Reading a minibinder interface, one change at a time

A phenylalanine stands out from a strand of our target, a META domain-containing protein, offering a flat, nonpolar face at a site that also holds glycines and several arginines. What should an 83-residue minibinder bring to such a surface? All the structures and outcomes that follow come from computation, and none from measurement.

The target sequence: MLGLWGSKDHRQPWLELLHDGRVVGLDGCNRLFGQWAEAADVDFIALGGTRMFCEGVDDWLSRAATGKLQDDGSMAIFDLKEKELGILAKEGKNS

The starting binder: GPIVQDFYVSARDRGEVLVLRVTAVKDDNGNYTVTAERENGEPLPVKVTEKETDLLVTVQLSEDPNHTNTFPIPKWVVDEAGQ

Predicted complex (target, then binder):
Amino acid sequence: MLGLWGSKDHRQPWLELLHDGRVVGLDGCNRLFGQWAEAADVDFIALGGTRMFCEGVDDWLSRAATGKLQDDGSMAIFDLKEKELGILAKEGKNS
Amino acid sequence: GPIVQDFYVSARDRGEVLVLRVTAVKDDNGNYTVTAERENGEPLPVKVTEKETDLLVTVQLSEDPNHTNTFPIPKWVVDEAGQ
């Protein structure tokens, strides 16, 4: 589960899962930070973020609670109520 | 003047989303102070352990001192986002 999920392109959401159990990222607008752990799925622990407003940006990633690897290699992101919030593509190439 | 940055933090508390309003202040001497509130403004007890690159923040979520949530806040996020 290590590495970059999503796209670091302008105003796109992304998470980077680090070796030490930290996660960093951007919901398209605000910086995200917290911890992750691998259980049955990926758990995001105490995900926090800054509170700026960006017009036209859907900040859904800020509500992430779990991530589930999909058959196509992307990660589906869910809130604490197990509602699907969105999808982060695996970004492991030169992009 | 002191740098003030607001954060939200989504704490996991069995079947609940508890969104915390967290404020970090870096004073003119470089000292960090962290406070936390519920969304309704109710203050919560906070303990901060300063590490090399992070502030390790522990928030007490109820009267039970073992009912806590601990998360790192990177110092650079406080320092740079304090605009």

The binder's first strand pairs with the target through backbone hydrogen bonds, from binder Tyr8 to target Gly49 and from binder Ser10 to target Leu47. The target's phenylalanine, Phe33, meets binder Phe7, Ile73 and Pro74. Each round makes a change to the binder and compares it with the running best, which at first is this starting design.

Problem 1. Binder Ile73, on the sixth strand, rests against target Phe33. Is predicted binding lower or higher after Ile73His?

Solution. Lower. The variant cannot be placed on the target with confidence, so there are no new contacts to read. Histidine is more polar than isoleucine and probably a poorer partner for the ring.

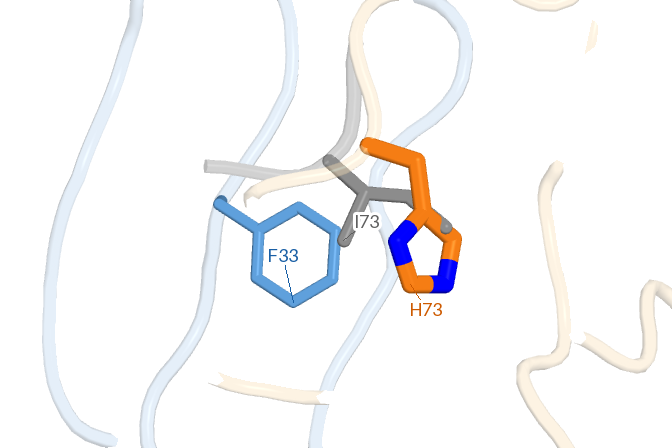
Ile73His beside target Phe33, with the old side chain in gray, the new one in orange and the target in blue. Dashes in these pictures mark polar contacts in a single prediction; a bond that most other predictions lack is treated as absent in the text.

Problem 2. Binder Glu16, on the second strand, has no consistent contact with the target. Does Glu16Trp strengthen predicted binding?

Solution. No, it gets weaker, and no reliable bound arrangement emerges. The contacts do not explain this loss.

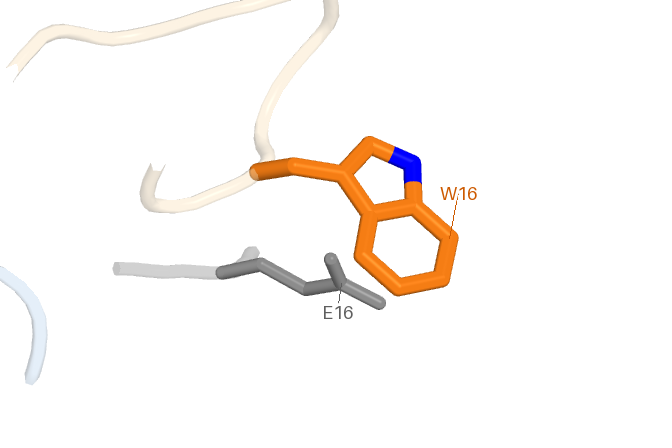
Glu16Trp, with no target residue near enough to be drawn.

Problem 3. Binder Phe7, on the first strand, lies against target Phe33, Gly49 and Thr50. Is the Phe7Asp variant expected to bind more tightly than the running best does?

Solution. No, less tightly, and its position on the target is uncertain. A short, charged side chain presumably cannot cover the surface that the ring covers, and is costly to take out of water.

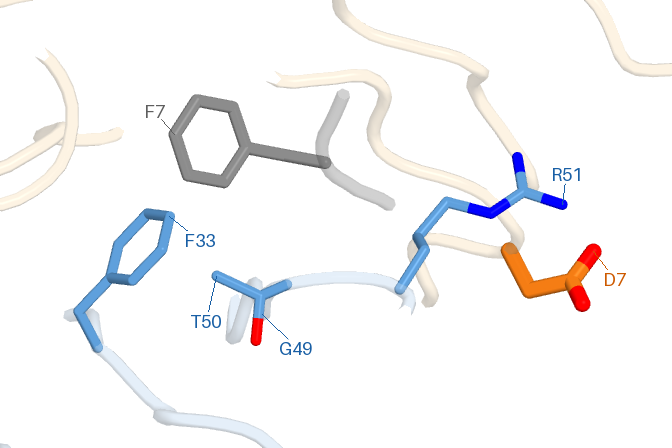
Phe7Asp laid onto the earlier design's pose, with target Phe33, Gly49, Thr50 and Arg51.

Problem 4. Binder Pro74, on the sixth strand, also touches target Phe33. Give me a call on Pro74Thr: keep, cut, or indifferent?

Solution. Cut; predicted binding worsens. With no dependable model of the complex, we can only infer that proline's compact ring and restricted backbone suit this spot. The starting design remains the running best.

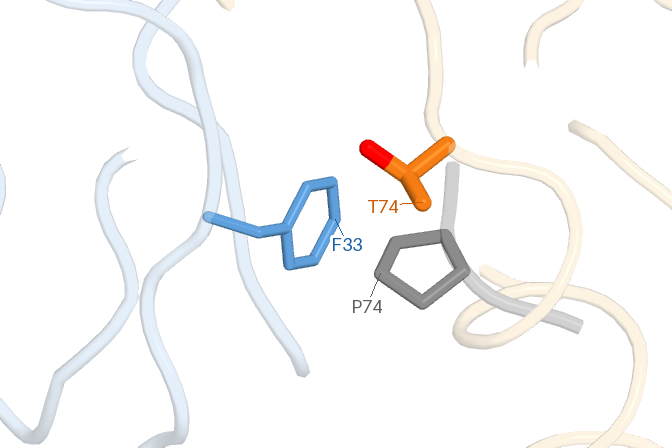
Pro74Thr beside target Phe33.

Problem 5. Binder Ser10 pairs its backbone with that of target Leu47. Is the Ser10Arg variant predicted to bind more strongly?

Solution. Yes, far more strongly, and it becomes the running best. Arg10 keeps the pairing, hydrogen-bonds to the backbone of target Ser62 and lies along target Arg63. Elsewhere, binder Val77 meets target Phe33, while binder Arg12 loses its salt bridge to target Asp43. Arginine's length probably helps, letting a residue on the paired strand reach a target helix as well.

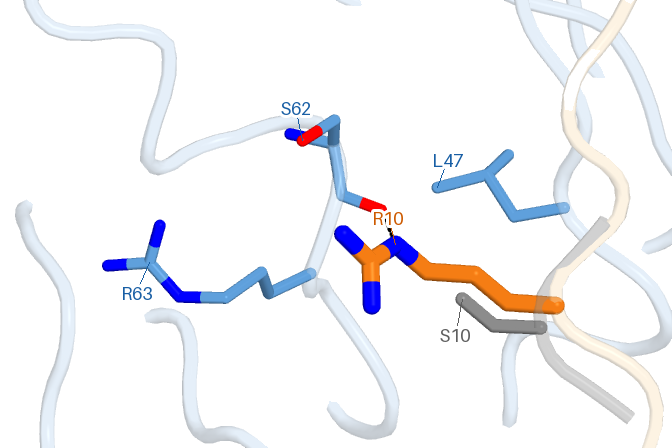
Ser10Arg with target Leu47, Ser62 and Arg63.

Problem 6. Binder Arg21, on the second strand, sits near target Arg51, which is also positively charged. Would Arg21Phe make a stronger or a weaker candidate?

Solution. Stronger, by prediction, and we carry it forward. Phe21 settles against target Arg51. The change likely removes a repulsion while offering an aromatic face, which generally suits arginine's flat, charged end.

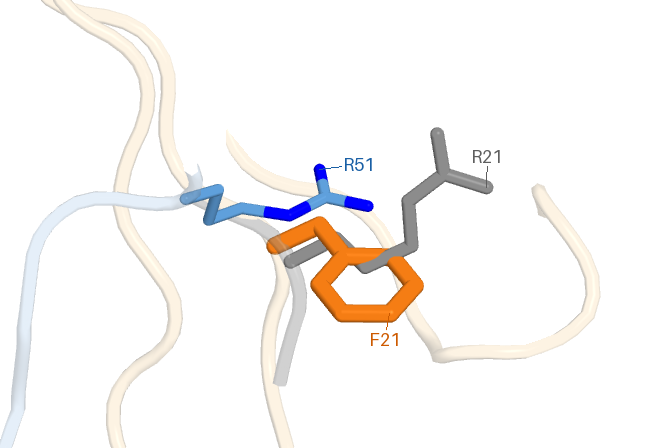
Arg21Phe beside target Arg51.

Problem 7. Return to binder Phe7, against target Phe33, Gly49 and Thr50. Is computed binding lower or higher after Phe7Trp?

Solution. Much lower. Trp7 still touches target Phe33 and Gly49 but loses Thr50. Binder Asp6 gains a salt bridge to target Arg51 and binder Arg12 meets target Leu80, without making up the difference. The double ring probably fits this space poorly.

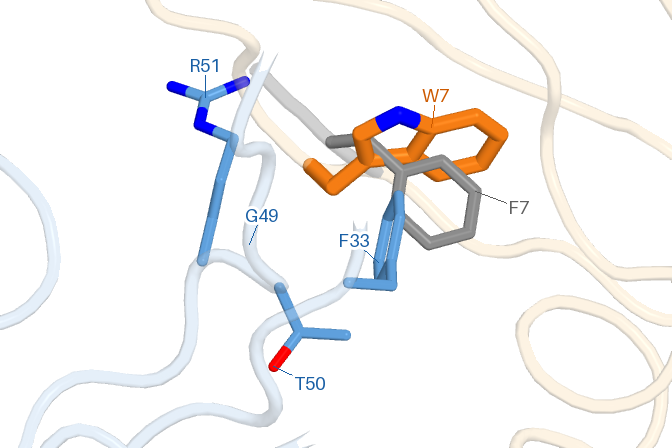
Phe7Trp with target Phe33, Gly49, Thr50 and Arg51.

Problem 8. Phe7Tyr adds a hydroxyl to that same binder ring, among the same target neighbours. Does it strengthen modelled binding?

Solution. No, it gets far weaker. Tyr7 retains target Phe33, Gly49 and Thr50, although binder Pro72 loses contact with target Arg22. The contacts hardly account for so large a drop; perhaps the hydroxyl lacks room or a polar partner.

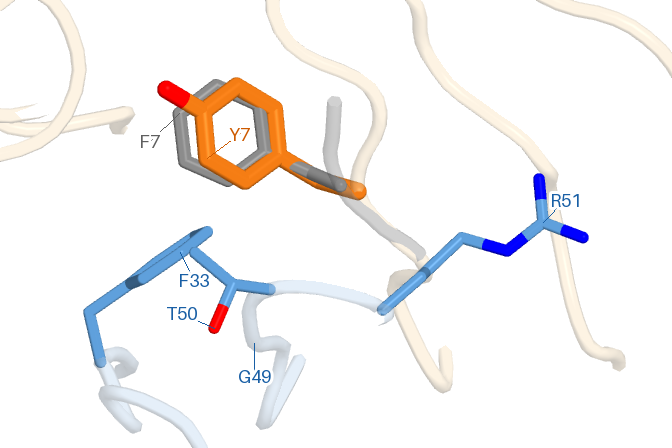
Phe7Tyr with target Phe33, Gly49, Thr50 and Arg51.

Problem 9. Binder Pro74 still rests on target Phe33. Is the Pro74Tyr variant expected to bind more tightly than the running best does?

Solution. No, far less tightly. Yet Tyr74 touches target Arg22, Val24 and Phe33, and hydrogen-bonds to the backbone of target Gly34. Binder Arg12 also regains its salt bridge to target Asp43. But target Arg22 loses both its salt bridge with binder Asp54 and its contact with binder Pro72. Since threonine also fares worse, proline's shape may be what keeps this region seated.

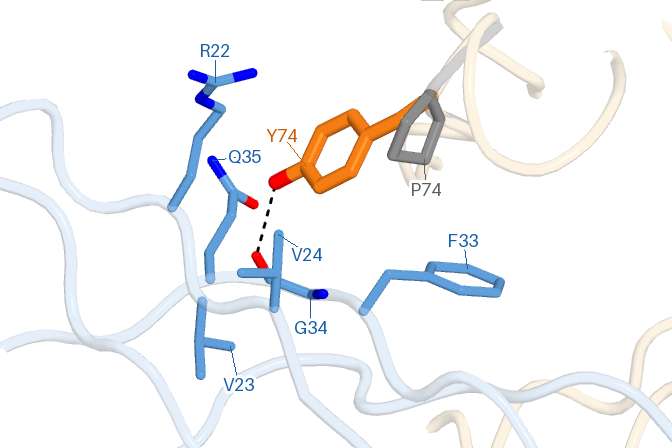
Pro74Tyr with target Arg22, Val23, Val24, Phe33, Gly34 and Gln35.

Problem 10. Binder Arg10 now hydrogen-bonds to the backbones of target Leu47 and Ser62. Your call on Arg10Ser: keep, cut, or indifferent?

Solution. Cut; computed binding worsens. Serine preserves the pairing with target Leu47 but gives up Ser62. This reversal supports the idea that arginine's reach matters, even with binder Phe21 in place.

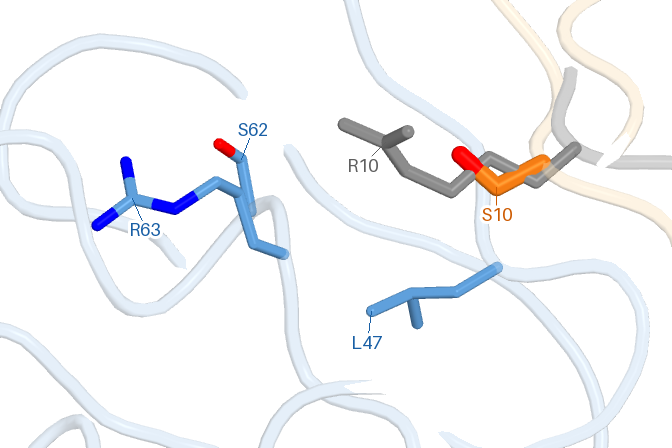
Arg10Ser with target Leu47, Ser62 and Arg63.

Problem 11. Binder Asp6, on the first strand, only grazes target Gly49, Thr50 and Arg51. Is the Asp6Tyr variant predicted to bind more strongly?

Solution. No, it appears to bind more weakly. Tyr6 brushes the same residues just as lightly, so the contacts offer no clear cause. The ring may add bulk without finding a surface to cover.

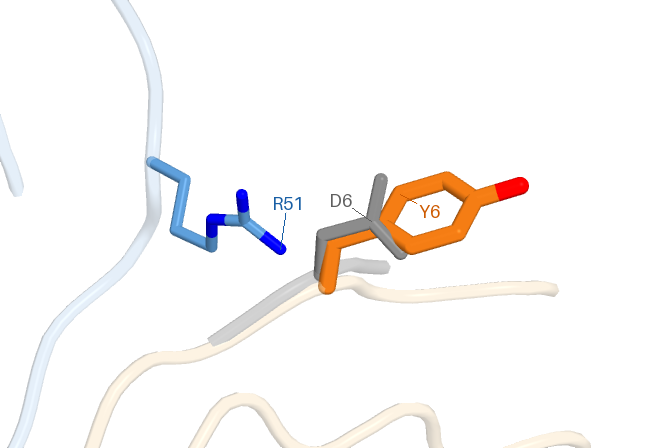
Asp6Tyr beside target Arg51.

Problem 12. Consider binder Phe7 again, on target Phe33, Gly49 and Thr50. Would Phe7Gln make a stronger or a weaker candidate?

Solution. Far weaker, the prediction says, with no trustworthy placement on the target. Glutamine is uncharged, so charge alone cannot explain the losses here. Taken with aspartate, tryptophan and tyrosine, it suggests a need for a nonpolar ring of phenylalanine's size.

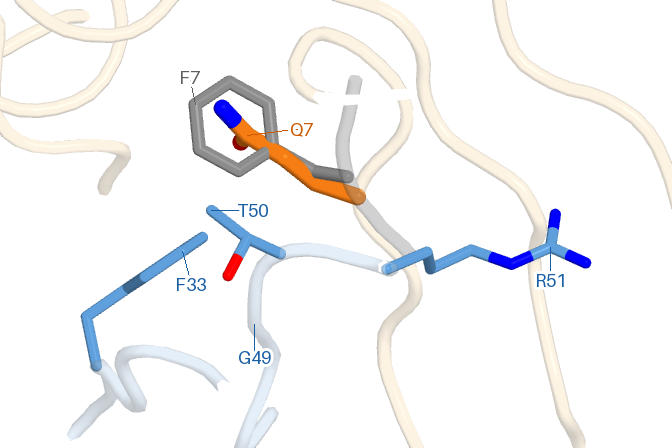
Phe7Gln with target Phe33, Gly49, Thr50 and Arg51.

Problem 13. Binder Asp6 still skims target Gly49, Thr50 and Arg51. Is predicted binding lower or higher after Asp6Thr?

Solution. Neither; it is essentially the same, and the running best keeps Asp6. Threonine makes the same faint contacts. The negative charge therefore seems dispensable, despite target Arg51 nearby.

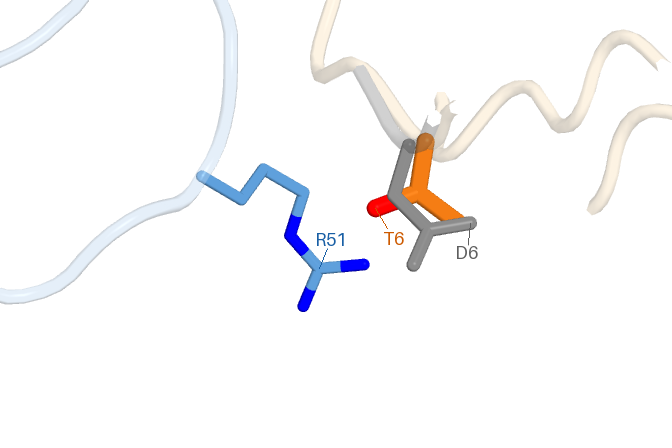
Asp6Thr beside target Arg51.

Problem 14. Binder Pro72, on the sixth strand, leans on target Arg22 and Gln35. Does Pro72Leu strengthen computed binding?

Solution. No, it stays about the same, and Pro72 remains. Leu72 keeps only target Gln35, and binder Ile73 parts from target Phe33. Meanwhile, binder Arg12 meets target Leu80 and binder Glu80 meets target Arg31. The gains and losses plausibly cancel.

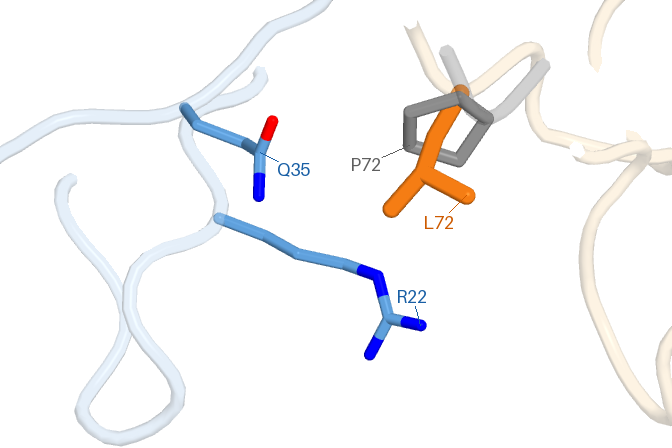
Pro72Leu with target Arg22 and Gln35.

Problem 15. Binder Tyr8 lies over target Gly48 and Gly49 and pairs with the backbone of the latter. Is the Tyr8Thr variant expected to bind more tightly than the running best does?

Solution. Yes, more tightly, so it takes over. Thr8 keeps the pairing and adds a hydrogen bond to target Arg51. Binder Val9 now touches target Gly48, and binder Arg12 reaches target Leu80 and the backbone of Phe44, though binder Arg10 loses its bond to target Ser62. Threonine generally favors strands, and that preference, along with the new hydrogen bond, may explain the gain.

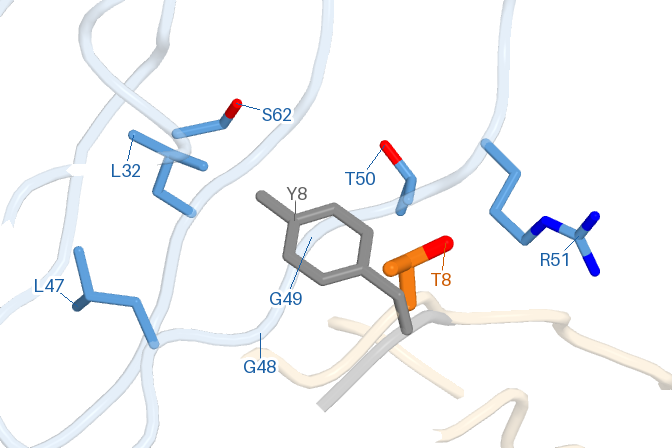
Tyr8Thr with target Leu32, Leu47, Gly48, Gly49, Thr50, Arg51 and Ser62.

Problem 16. With Thr8 in the binder, its Asp6 still makes only glancing contact with target Gly49, Thr50 and Arg51. Give me a call on Asp6Trp: keep, cut, or indifferent?

Solution. Cut; modelled binding worsens. Trp6 engages those residues no more closely, so again the contacts reveal little. With threonine tolerated and both large rings disfavored, bulk is the likelier trouble.

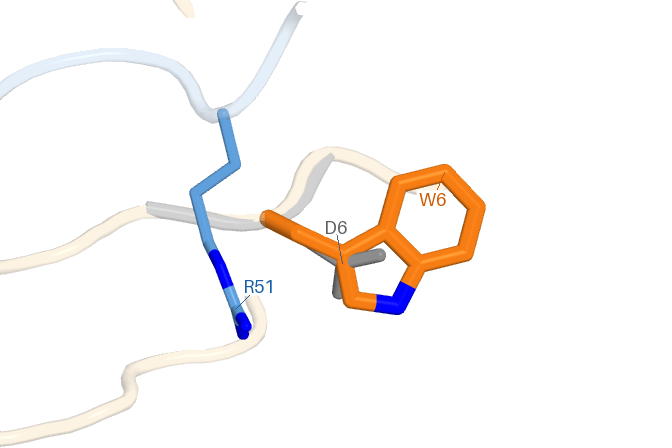
Asp6Trp beside target Arg51.

Problem 17. Binder Asn69, on the sixth strand, makes no lasting contact with the target. Is the Asn69Leu variant predicted to bind more strongly?

Solution. Yes, it appears so, and it becomes the running best. Leu69 just brushes target Ala46, and binder Val17 gains target Lys81. Binder Val9 leaves target Gly48, and binder Arg12 loses hydrogen bonds to the backbones of target Phe44 and Ala65. Leucine may suit alanine's nonpolar side chain better than asparagine does, but so light a touch leaves the reason uncertain.

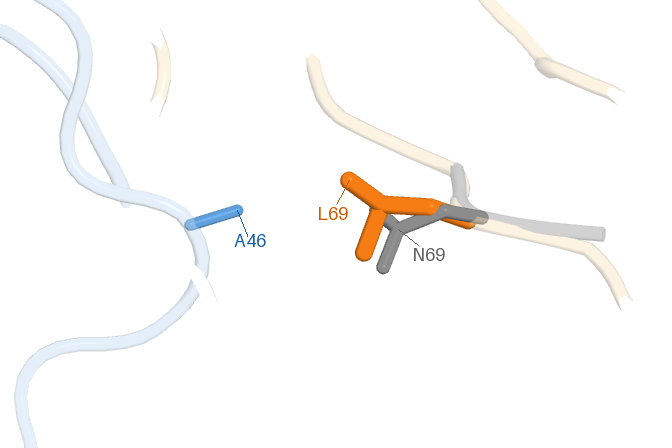
Asn69Leu beside target Ala46.

Problem 18. Binder Leu69 sits at the edge of contact with target Ala46. Would Leu69Trp make a stronger or a weaker candidate?

Solution. Far weaker, by prediction. Trp69 does press on target Ala46, and binder Arg12 gains a salt bridge to target Asp43 and hydrogen bonds to the backbones of Phe44 and Ala65. However, binder Val9 and Ala11 both lose target Ala46, and binder Thr8 loses its bond to target Arg51. The large ring seems to win its contact at the first strand's expense.

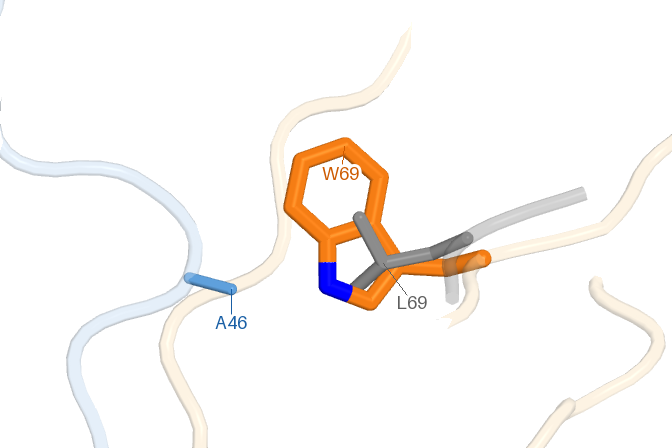
Leu69Trp beside target Ala46.

Problem 19. Binder Arg10 pairs with target Leu47 and lies along target Arg63. Is predicted binding lower or higher after Arg10Gly?

Solution. Lower, so Arg10 stays. Glycine keeps the backbone pairing but cannot reach target Arg63, and binder Thr8 loses its hold on target Arg51. New contacts, from binder Phe71 to target Ala46 and binder Glu80 to target Arg31, do not compensate. As with serine, lost reach is a likely cause, and glycine may also loosen the strand.

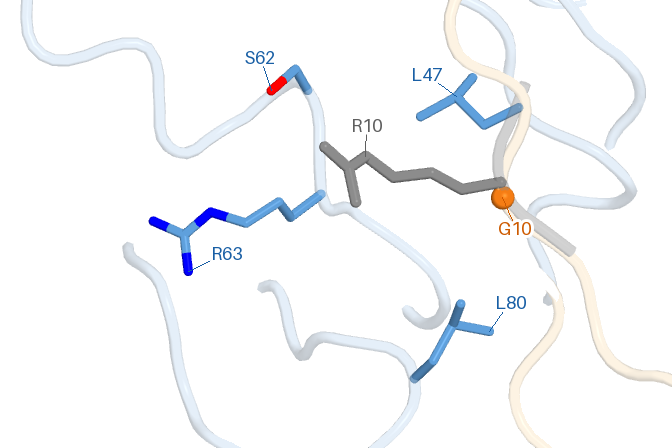
Arg10Gly with target Leu47, Ser62, Arg63 and Leu80.

The best design of the series carries Tyr8Thr/Ser10Arg/Arg21Phe/Asn69Leu. It is predicted to bind far better than the start, and its interface is modelled with confidence.

Its sequence: GPIVQDFTVRARDRGEVLVLFVTAVKDDNGNYTVTAERENGEPLPVKVTEKETDLLVTVQLSEDPNHTLTFPIPKWVVDEAGQ

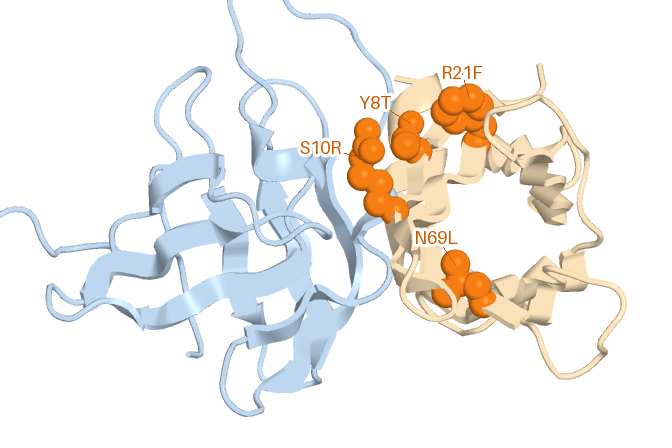
The whole final complex, with the target in pale blue, the binder in pale orange and the side chains that differ from the start as orange spheres.

So what does this target want from a binder? The predictions favor a strand whose positions 8 and 10 pair with the backbones of target Gly49 and Leu47. On that strand they prefer phenylalanine at 7, against target Phe33; threonine at 8, able to hydrogen-bond to target Arg51; and a long arginine at 10, reaching the target helix at Arg63. Small, nonpolar binder Val9 and Ala11 cover target Ala46.

Around the strand, they favor an aromatic ring at binder position 21, facing target Arg51, and a medium-sized nonpolar side chain at binder position 69. Binder Ile73 and Pro74 supply compact, nonpolar packing on target Phe33, joined by binder Val77. The final model also has salt bridges from binder Asp54 to target Arg22 and from binder Glu80 to target Arg31, though no round tests them directly.

In the binder, the predictions argue against polar or larger replacements at 7, short side chains at 10, a positive charge at 21, histidine at 73, threonine or tyrosine at 74, and bulky rings at 6, 16 or 69. They favor side chains that fit alongside their neighbours over those that gain contact while their neighbours lose it.